# Recognizing a SnoaL-like domain with a helical minibinder

A tryptophan on a β-strand is the most distinctive residue of this site on a SnoaL-like domain-containing protein from Eurotiomycetes. Around it lie a helix and a loop near the C-terminus, both mixing nonpolar side chains with lysines. Target and binder are modeled together throughout, so every structure and outcome here is computed rather than measured.

Target sequence: MSSRDAVIEALERRLKILEDKDALWTLMNRYCYTCDNYMFQEFANFFTEDATLNFEEWGELKGREAILKATEVEGAFQGLQHSMTNIAFHVDGSDAASATGYLNFYATPDRSKPEIHYGFGGPYSFTYRRTQDGWKVTSQRLRKHWAQGEDTKGLFTAKK

Starting binder sequence: DDDDDFDEDELEERFPGLYRLFDNFMDIADDAAEDGKISEDDAKRYQRRVRREMKRVVENGDSDAIADALSAIYNFAKFIDA

Predicted complex (target, then binder):
Amino acid sequence: MSSRDAVIEALERRLKILEDKDALWTLMNRYCYTCDNYMFQEFANFFTEDATLNFEEWGELKGREAILKATEVEGAFQGLQHSMTNIAFHVDGSDAASATGYLNFYATPDRSKPEIHYGFGGPYSFTYRRTQDGWKVTSQRLRKHWAQGEDTKGLFTAKK
Amino acid sequence: DDDDDFDEDELEERFPGLYRLFDNFMDIADDAAEDGKISEDDAKRYQRRVRREMKRVVENGDSDAIADALSAIYNFAKFIDA
Repeated sequence: MSSRDAVIEALERRLKILEDKDALWTLMNRYCYTCDNYMFQEFANFFTEDATLNFEEWGELKGREAILKATEVEGAFQGLQHSMTNIAFHVDGSDAASATGYLNFYATPDRSKPEIHYGFGGPYSFTYRRTQDGWKVTSQRLRKHWAQGEDTKGLFTAKK
Repeated sequence: DDDDDFDEDELEERFPGLYRLFDNFMDIADDAAEDGKISEDDAKRYQRRVRREMKRVVENGDSDAIADALSAIYNFAKFIDA
């Protein structure tokens, strides 16, 4: 292998890592967008068939179909916004990846009264697998560090 | 219906978040009836539905039961908005 071939291989490895981070960034933006726009089947399709979703209030959901059914309850709100911030992707060129970050979530029951809403957030972590259909989420874990407002639908909080 | 009773202490121990949602939902349904948004009979009907699904969570402990419990709470939210 020539020294030029070794340099090309090194550059290709670096480029693959950057492309994988860009693909995961796009996946997470679409993950938030599809849920916020009630495209719940498209949202569920970002998970592998055997994926897990863990939210403290809901416990651990195993499988794409359970994740879909549980997430559809967010349709009770007229306004939804998921924002993931401070994202750190861990990508090494393999078919596995992970991320950490924070969720800021807001849910508005009635959009004509936007000042009345429920919000919560906290640490968000993900694992991913490269598939024939692109990167997909294999696990998601969310812990609730803060909440504000009143969950008038009773889907995300306990008053006790 | 006596078949809808379940061990609430077990739900709280094994699924503490879901127990808090259940407990909060029972208050929400009671408050909706007290406020005249729904009938007391309707509130009790939805409370029985949610209680039945929580019983399945305690008995089966699987993701389908959790999703069904959440869906039952959601069905109440849709009902009061109708």

The 82-residue binder meets the target with two helices. Helix 2 faces the target's E57 and C-terminal loop, while helix 4 runs past the strand carrying W58 and along the helix carrying K69. Each step makes substitutions in the current lead, the best design so far, which at first is the starting binder.

## Step 1: A77K

The binder's A77, on helix 4, only grazes the target's A76 and K153. With lysine here, predicted affinity is lower, and the substitution is dropped. The variant has no reliable modeled pose, but a long, flexible, positively charged side chain may be a poor neighbor for K153.

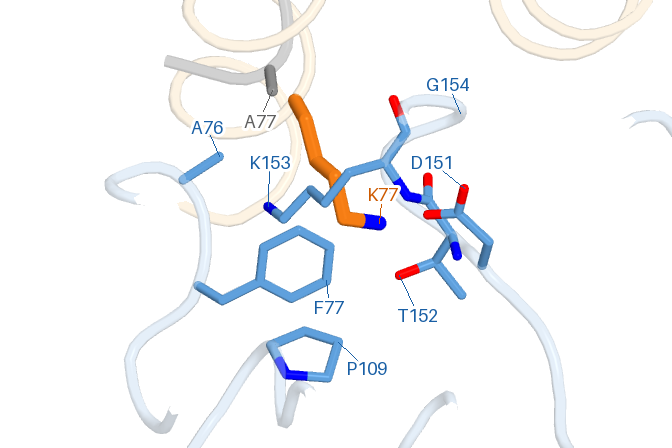
Binder substitution A77K, overlaid on the earlier design's pose near target A76 and K153, with the old side chain gray, the new one orange and target residues blue. Dashes in these pictures mark polar contacts in a single prediction; a bond that most other predictions lack is treated as absent in the text.

## Step 2: L18K

On binder helix 2, L18 forms a backbone-to-backbone hydrogen bond with the target's E57. Predicted affinity decreases sharply with lysine, and the complex cannot be modeled with confidence. Lysine has the same backbone groups, so the side chain is the likelier cause: a charge may disturb the nonpolar packing that positions this segment. L18 stays.

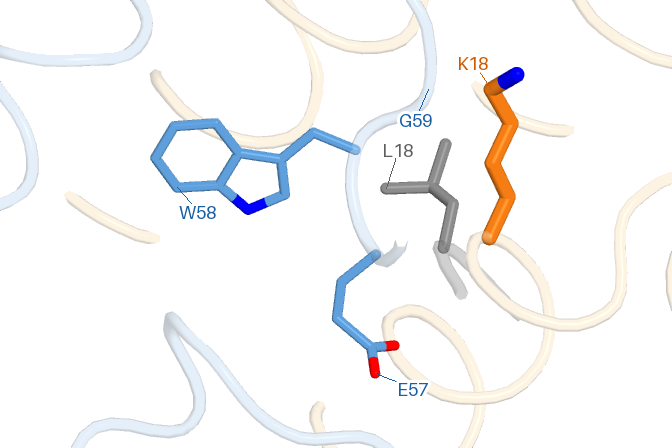
Binder substitution L18K beside target E57, W58 and G59.

## Step 3: I66H

The binder's I66, on helix 4, rests against the target's L61. Histidine gives a much lower predicted affinity and is not kept. No dependable pose emerges, though a flat, polar ring is plausibly a poor replacement in a contact between aliphatic side chains.

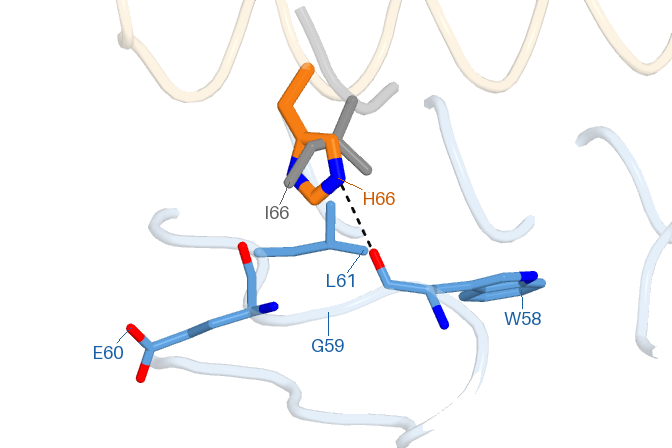
Binder substitution I66H near target W58, E60 and L61.

## Step 4: L70W

One helical turn along, the binder's L70 packs against the target's W58 and A70. Predicted affinity falls steeply when it becomes tryptophan, so leucine remains. The binding geometry is uncertain, but a rigid indole may simply be too large for the space between the target's strand and helix.

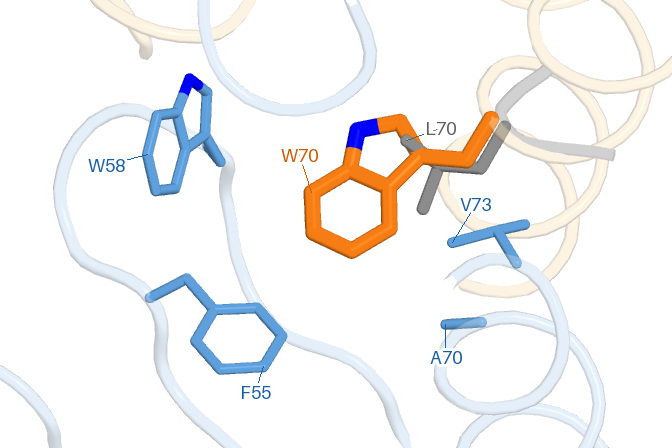
Binder substitution L70W among target F55, W58, A70 and V73.

## Step 5: I66V and D68I

This step shortens the binder's I66, which touches target L61, and replaces D68, which forms a salt bridge with target K69. The pair has a far lower predicted affinity, yields no trustworthy pose and is discarded. Valine has less reach, and isoleucine cannot pair with a charge. Either loss could be responsible.

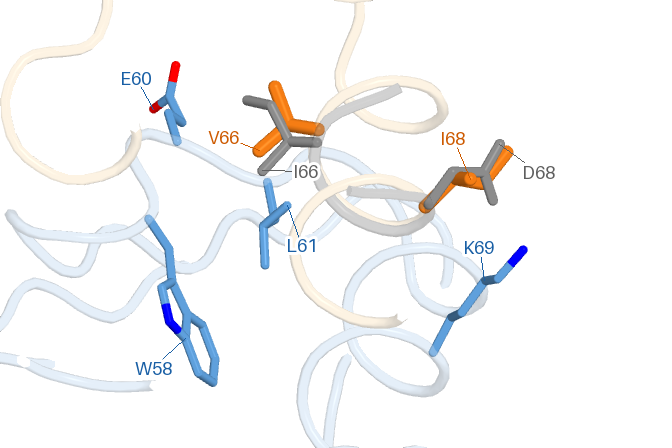
Binder substitutions I66V and D68I, overlaid on the earlier design's pose near target L61 and K69.

## Step 6: Y74W

Y74, on binder helix 4, lies across the target's V73, G75 and A76. With tryptophan, predicted affinity decreases greatly, and the current lead stands. The model does not settle on a placement. Small target residues let a ring approach the helix backbone closely, and that fit may depend on tyrosine's particular shape or its hydroxyl.

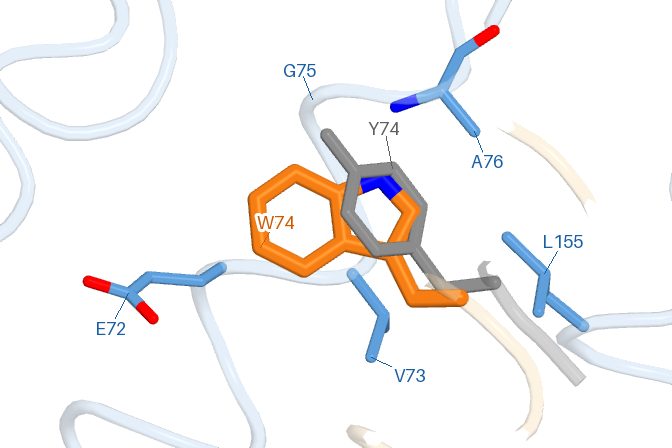
Binder substitution Y74W beside target E72, V73, G75 and A76.

## Step 7: L21F and D23E

Both positions lie on binder helix 2. L21 packs against the target's E57, L155, F156 and T157, whereas D23 has no persistent partner on the target. Predicted affinity is much lower, and neither substitution is retained. Crowding of the loop by phenylalanine is a reasonable guess, but the pose is unresolved and D23E may contribute.

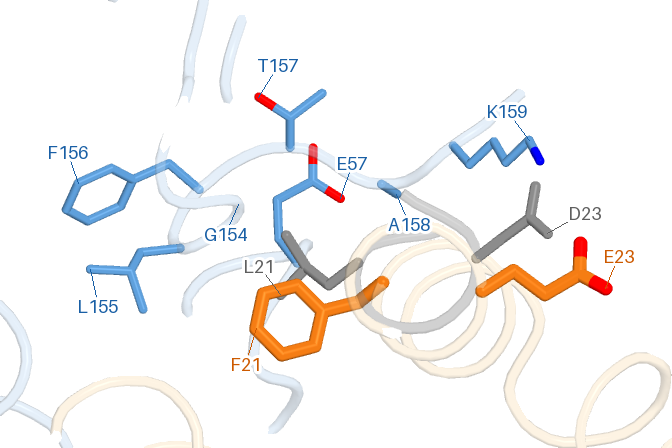
Binder substitutions L21F and D23E near target E57, L155, F156 and T157.

## Step 8: D23P and I28L

The binder's D23 makes no lasting target contact, and I28, further along helix 2, just brushes the target's T152, K153 and G154. Predicted affinity decreases, so both are left as they were. No reliable complex is available to explain this. Proline lacks the amide hydrogen used in helical hydrogen bonds and could distort helix 2, although its effect cannot be separated from that of I28L.

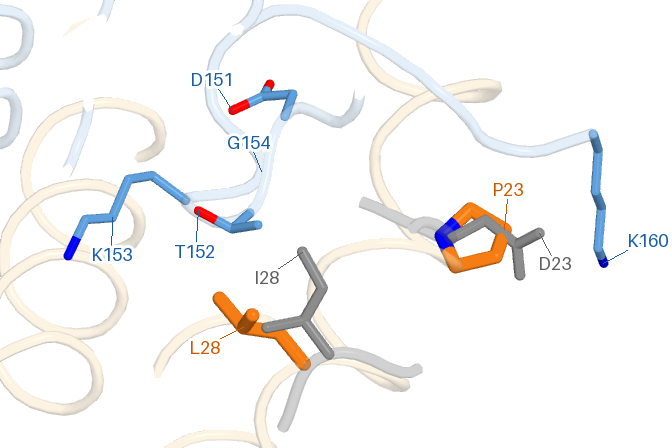
Binder substitutions D23P and I28L, overlaid on the earlier design's pose near target T152, K153, G154 and K160.

## Step 9: L21I and D64E

The binder's L21, in contact with target E57, L155, F156 and T157, becomes its isomer isoleucine. D64 on helix 4, which skims target A66, becomes glutamate. Predicted affinity increases greatly, and this variant becomes the current lead.

I21 packs against E57, L155 and T157, while E64 has no steady target contact, so these contacts do not explain the gain. Isoleucine's branching may suit the loop better, or glutamate, which favors helices more than aspartate does, may steady helix 4. Neither substitution is tested alone.

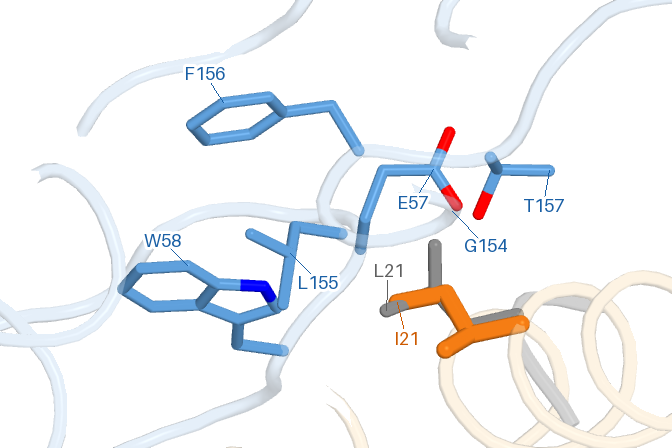
Binder substitution L21I among target E57, L155, F156 and T157.

## Step 10: Y74L

The binder's Y74, spanning target V73, G75 and A76, is exchanged for leucine. Predicted affinity is far lower, and tyrosine is kept. L74 still touches V73 and A76 but misses G75. Contacts gained elsewhere, from binder N24 to target K159 and from binder A67 to target A70, do not compensate. Together with Y74W, this suggests that the patch favors tyrosine's flat shape and size over nonpolar surface as such.

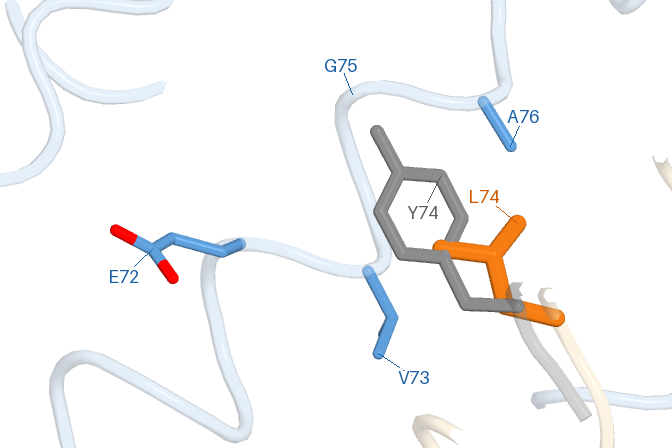
Binder substitution Y74L beside target V73, G75 and A76.

## Step 11: I66V and L70D

The binder's I66 contacts target L61, and L70 contacts target W58 and A70. Replacing both brings a large decrease in predicted affinity, and the current lead is unchanged. The pose is uncertain, but burying aspartate against W58 would probably cost hydration without supplying a countercharge. Valine, shared with step 5, may add to the loss.

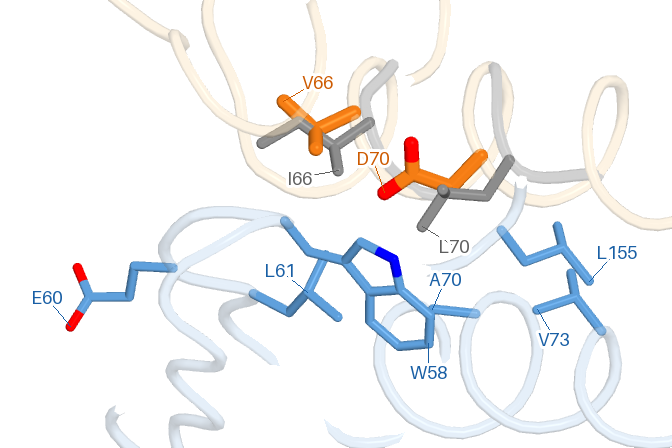
Binder substitutions I66V and L70D, overlaid on the earlier design's pose near target W58, L61 and A70.

## Step 12: I21Y and D68E

The binder's I21 sits against target E57, L155 and T157, and D68 pairs with target K69. Predicted affinity drops steeply for this variant, which has no credible pose and is set aside. Tyrosine may crowd the loop, as suspected for phenylalanine. Glutamate preserves the charge at 68, but its extra length could also misalign the salt bridge.

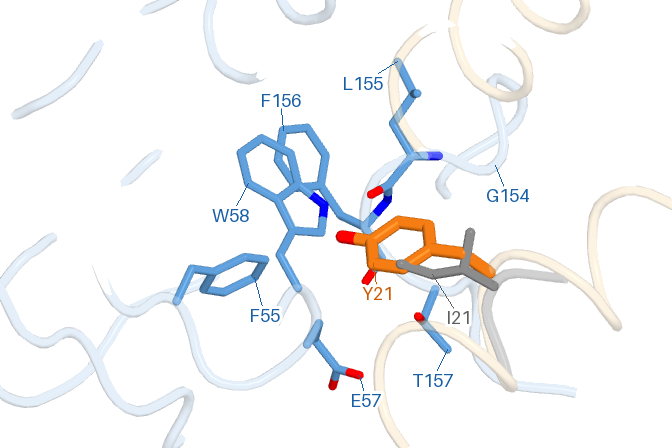
Binder substitution I21Y, overlaid on the earlier design's pose near target E57, W58, L155 and T157.

## Step 13: A67G and A77P

Two alanines of binder helix 4 change: A67, which packs against target K69, and A77, at the fringe of target A76 and K153. Predicted affinity is much lower, so both alanines remain. The model offers no firm arrangement. Glycine loosens helices and proline kinks them, so either could unsettle the helix that supplies much of the interface.

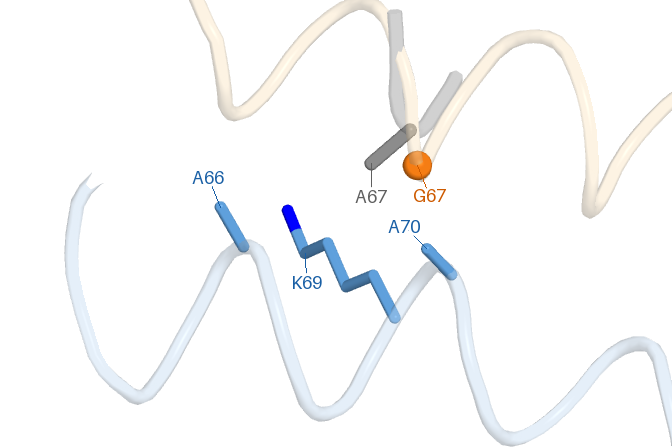
Binder substitution A67G near target A66, K69 and A70.

## Step 14: R20A and S63P

In the current lead, R20 on helix 2 forms a salt bridge with target E57 and touches T157. S63 on helix 4 packs against target L61 and K62 and hydrogen-bonds to the K62 backbone. A steep decrease in predicted affinity follows, and neither substitution is carried forward. With no secure pose, the cause is open: alanine removes the charge, while proline cannot donate a hydrogen bond.

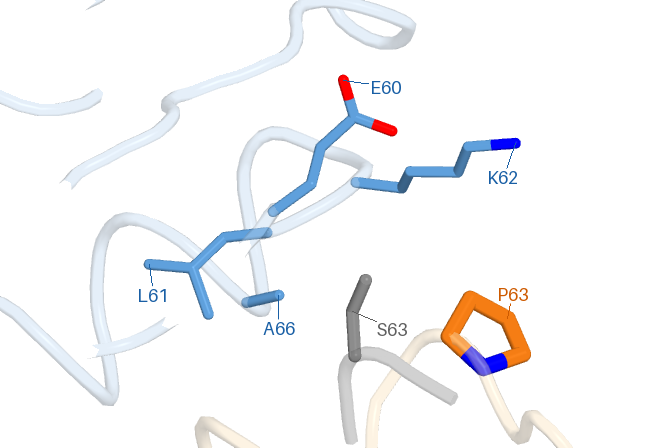
Binder substitution S63P beside target E60, L61 and K62.

## Step 15: I21A and D23K

The binder's I21 packs against target E57, L155 and T157, and D23 now forms a salt bridge with target K160. Predicted affinity is far lower for the double substitution, which is not adopted. Its placement is doubtful, but alanine would probably leave a gap against the loop, and lysine would turn attraction to K160 into repulsion.

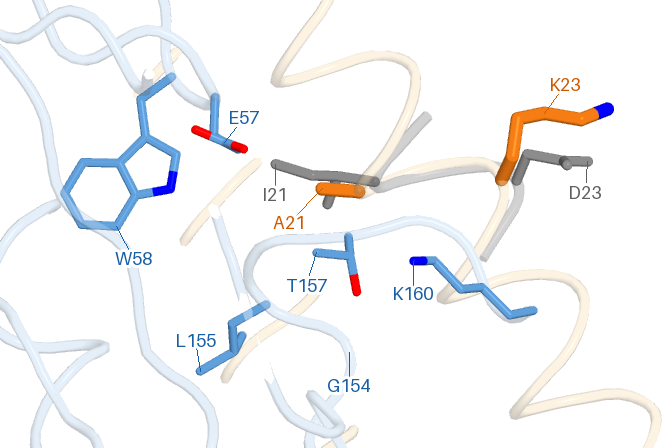
Binder substitutions I21A and D23K near target E57, L155, T157 and K160.

## Step 16: L18Y and R20K

The binder's L18 keeps its backbone hydrogen bond to target E57 and, in the current lead, also packs against W58. R20 engages target E57 and T157. Predicted affinity decreases markedly, no convincing pose is found, and both original residues stay. Tyrosine may be too bulky beside W58, or lysine may fail to reproduce the broad hydrogen-bonding geometry of arginine.

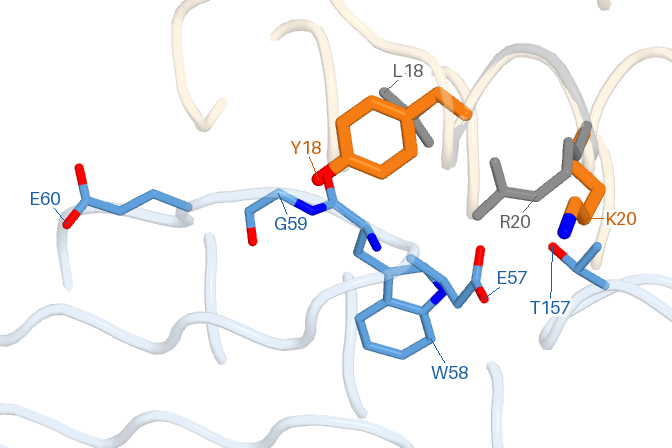
Binder substitutions L18Y and R20K, overlaid on the earlier design's pose near target E57, W58 and T157.

## Step 17: A77H

The binder's A77, in only glancing contact with target A76 and K153, becomes histidine. Predicted affinity is higher, and the variant becomes the current lead.

H77 packs against K153 and hydrogen-bonds to its backbone. Elsewhere, binder Y74 gains contact with target E72, and binder I21 loses contact with target E57. A compact, mostly neutral ring probably lets histidine engage K153 without the repulsion suspected for lysine in step 1.

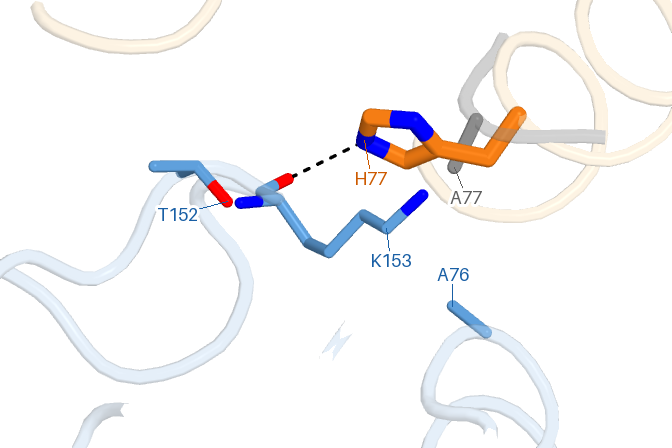
Binder substitution A77H beside target A76, T152 and K153.

## The resulting design

The best design overall carries L21I, D64E and A77H. Its predicted affinity is much higher than that of the starting binder, and its interface is modeled with confidence.

Final binder sequence: DDDDDFDEDELEERFPGLYRIFDNFMDIADDAAEDGKISEDDAKRYQRRVRREMKRVVENGDSEAIADALSAIYNFHKFIDA

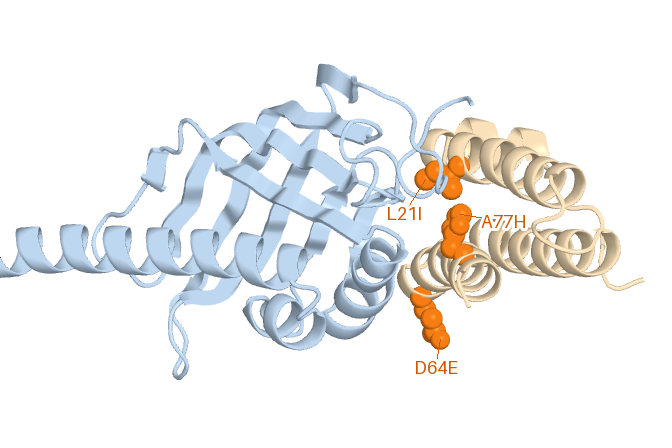
The whole final complex, with the target pale blue, the binder pale orange and side chains that differ from the start as orange spheres.

## What this target wants from a binder

The predictions favor closely sized aliphatic side chains at the center of the interface: binder L18 and L70 against target W58, and binder I66 against target L61. At binder position 21, facing target L155 and F156, they favor isoleucine, although its gain comes jointly with E64. Binder position 74 prefers tyrosine to either tryptophan or leucine over the target's E72 to A76.

Polar contacts frame this packing. Binder L18 and S63 hydrogen-bond to the target backbone at E57 and at E60 and K62, and binder N24 does so at T157. Binder D68 and D81 pair with target K69 and K153. Histidine at binder position 77, reaching the K153 backbone, gives the only predicted gain traceable to a single substitution.

The predictions argue against charged or polar replacements for the central aliphatic residues, larger rings in those spaces, and lysine facing target K153. They also disfavor proline or glycine in the contacting helices and shrinking binder I21 or I66, though that evidence comes only from paired substitutions.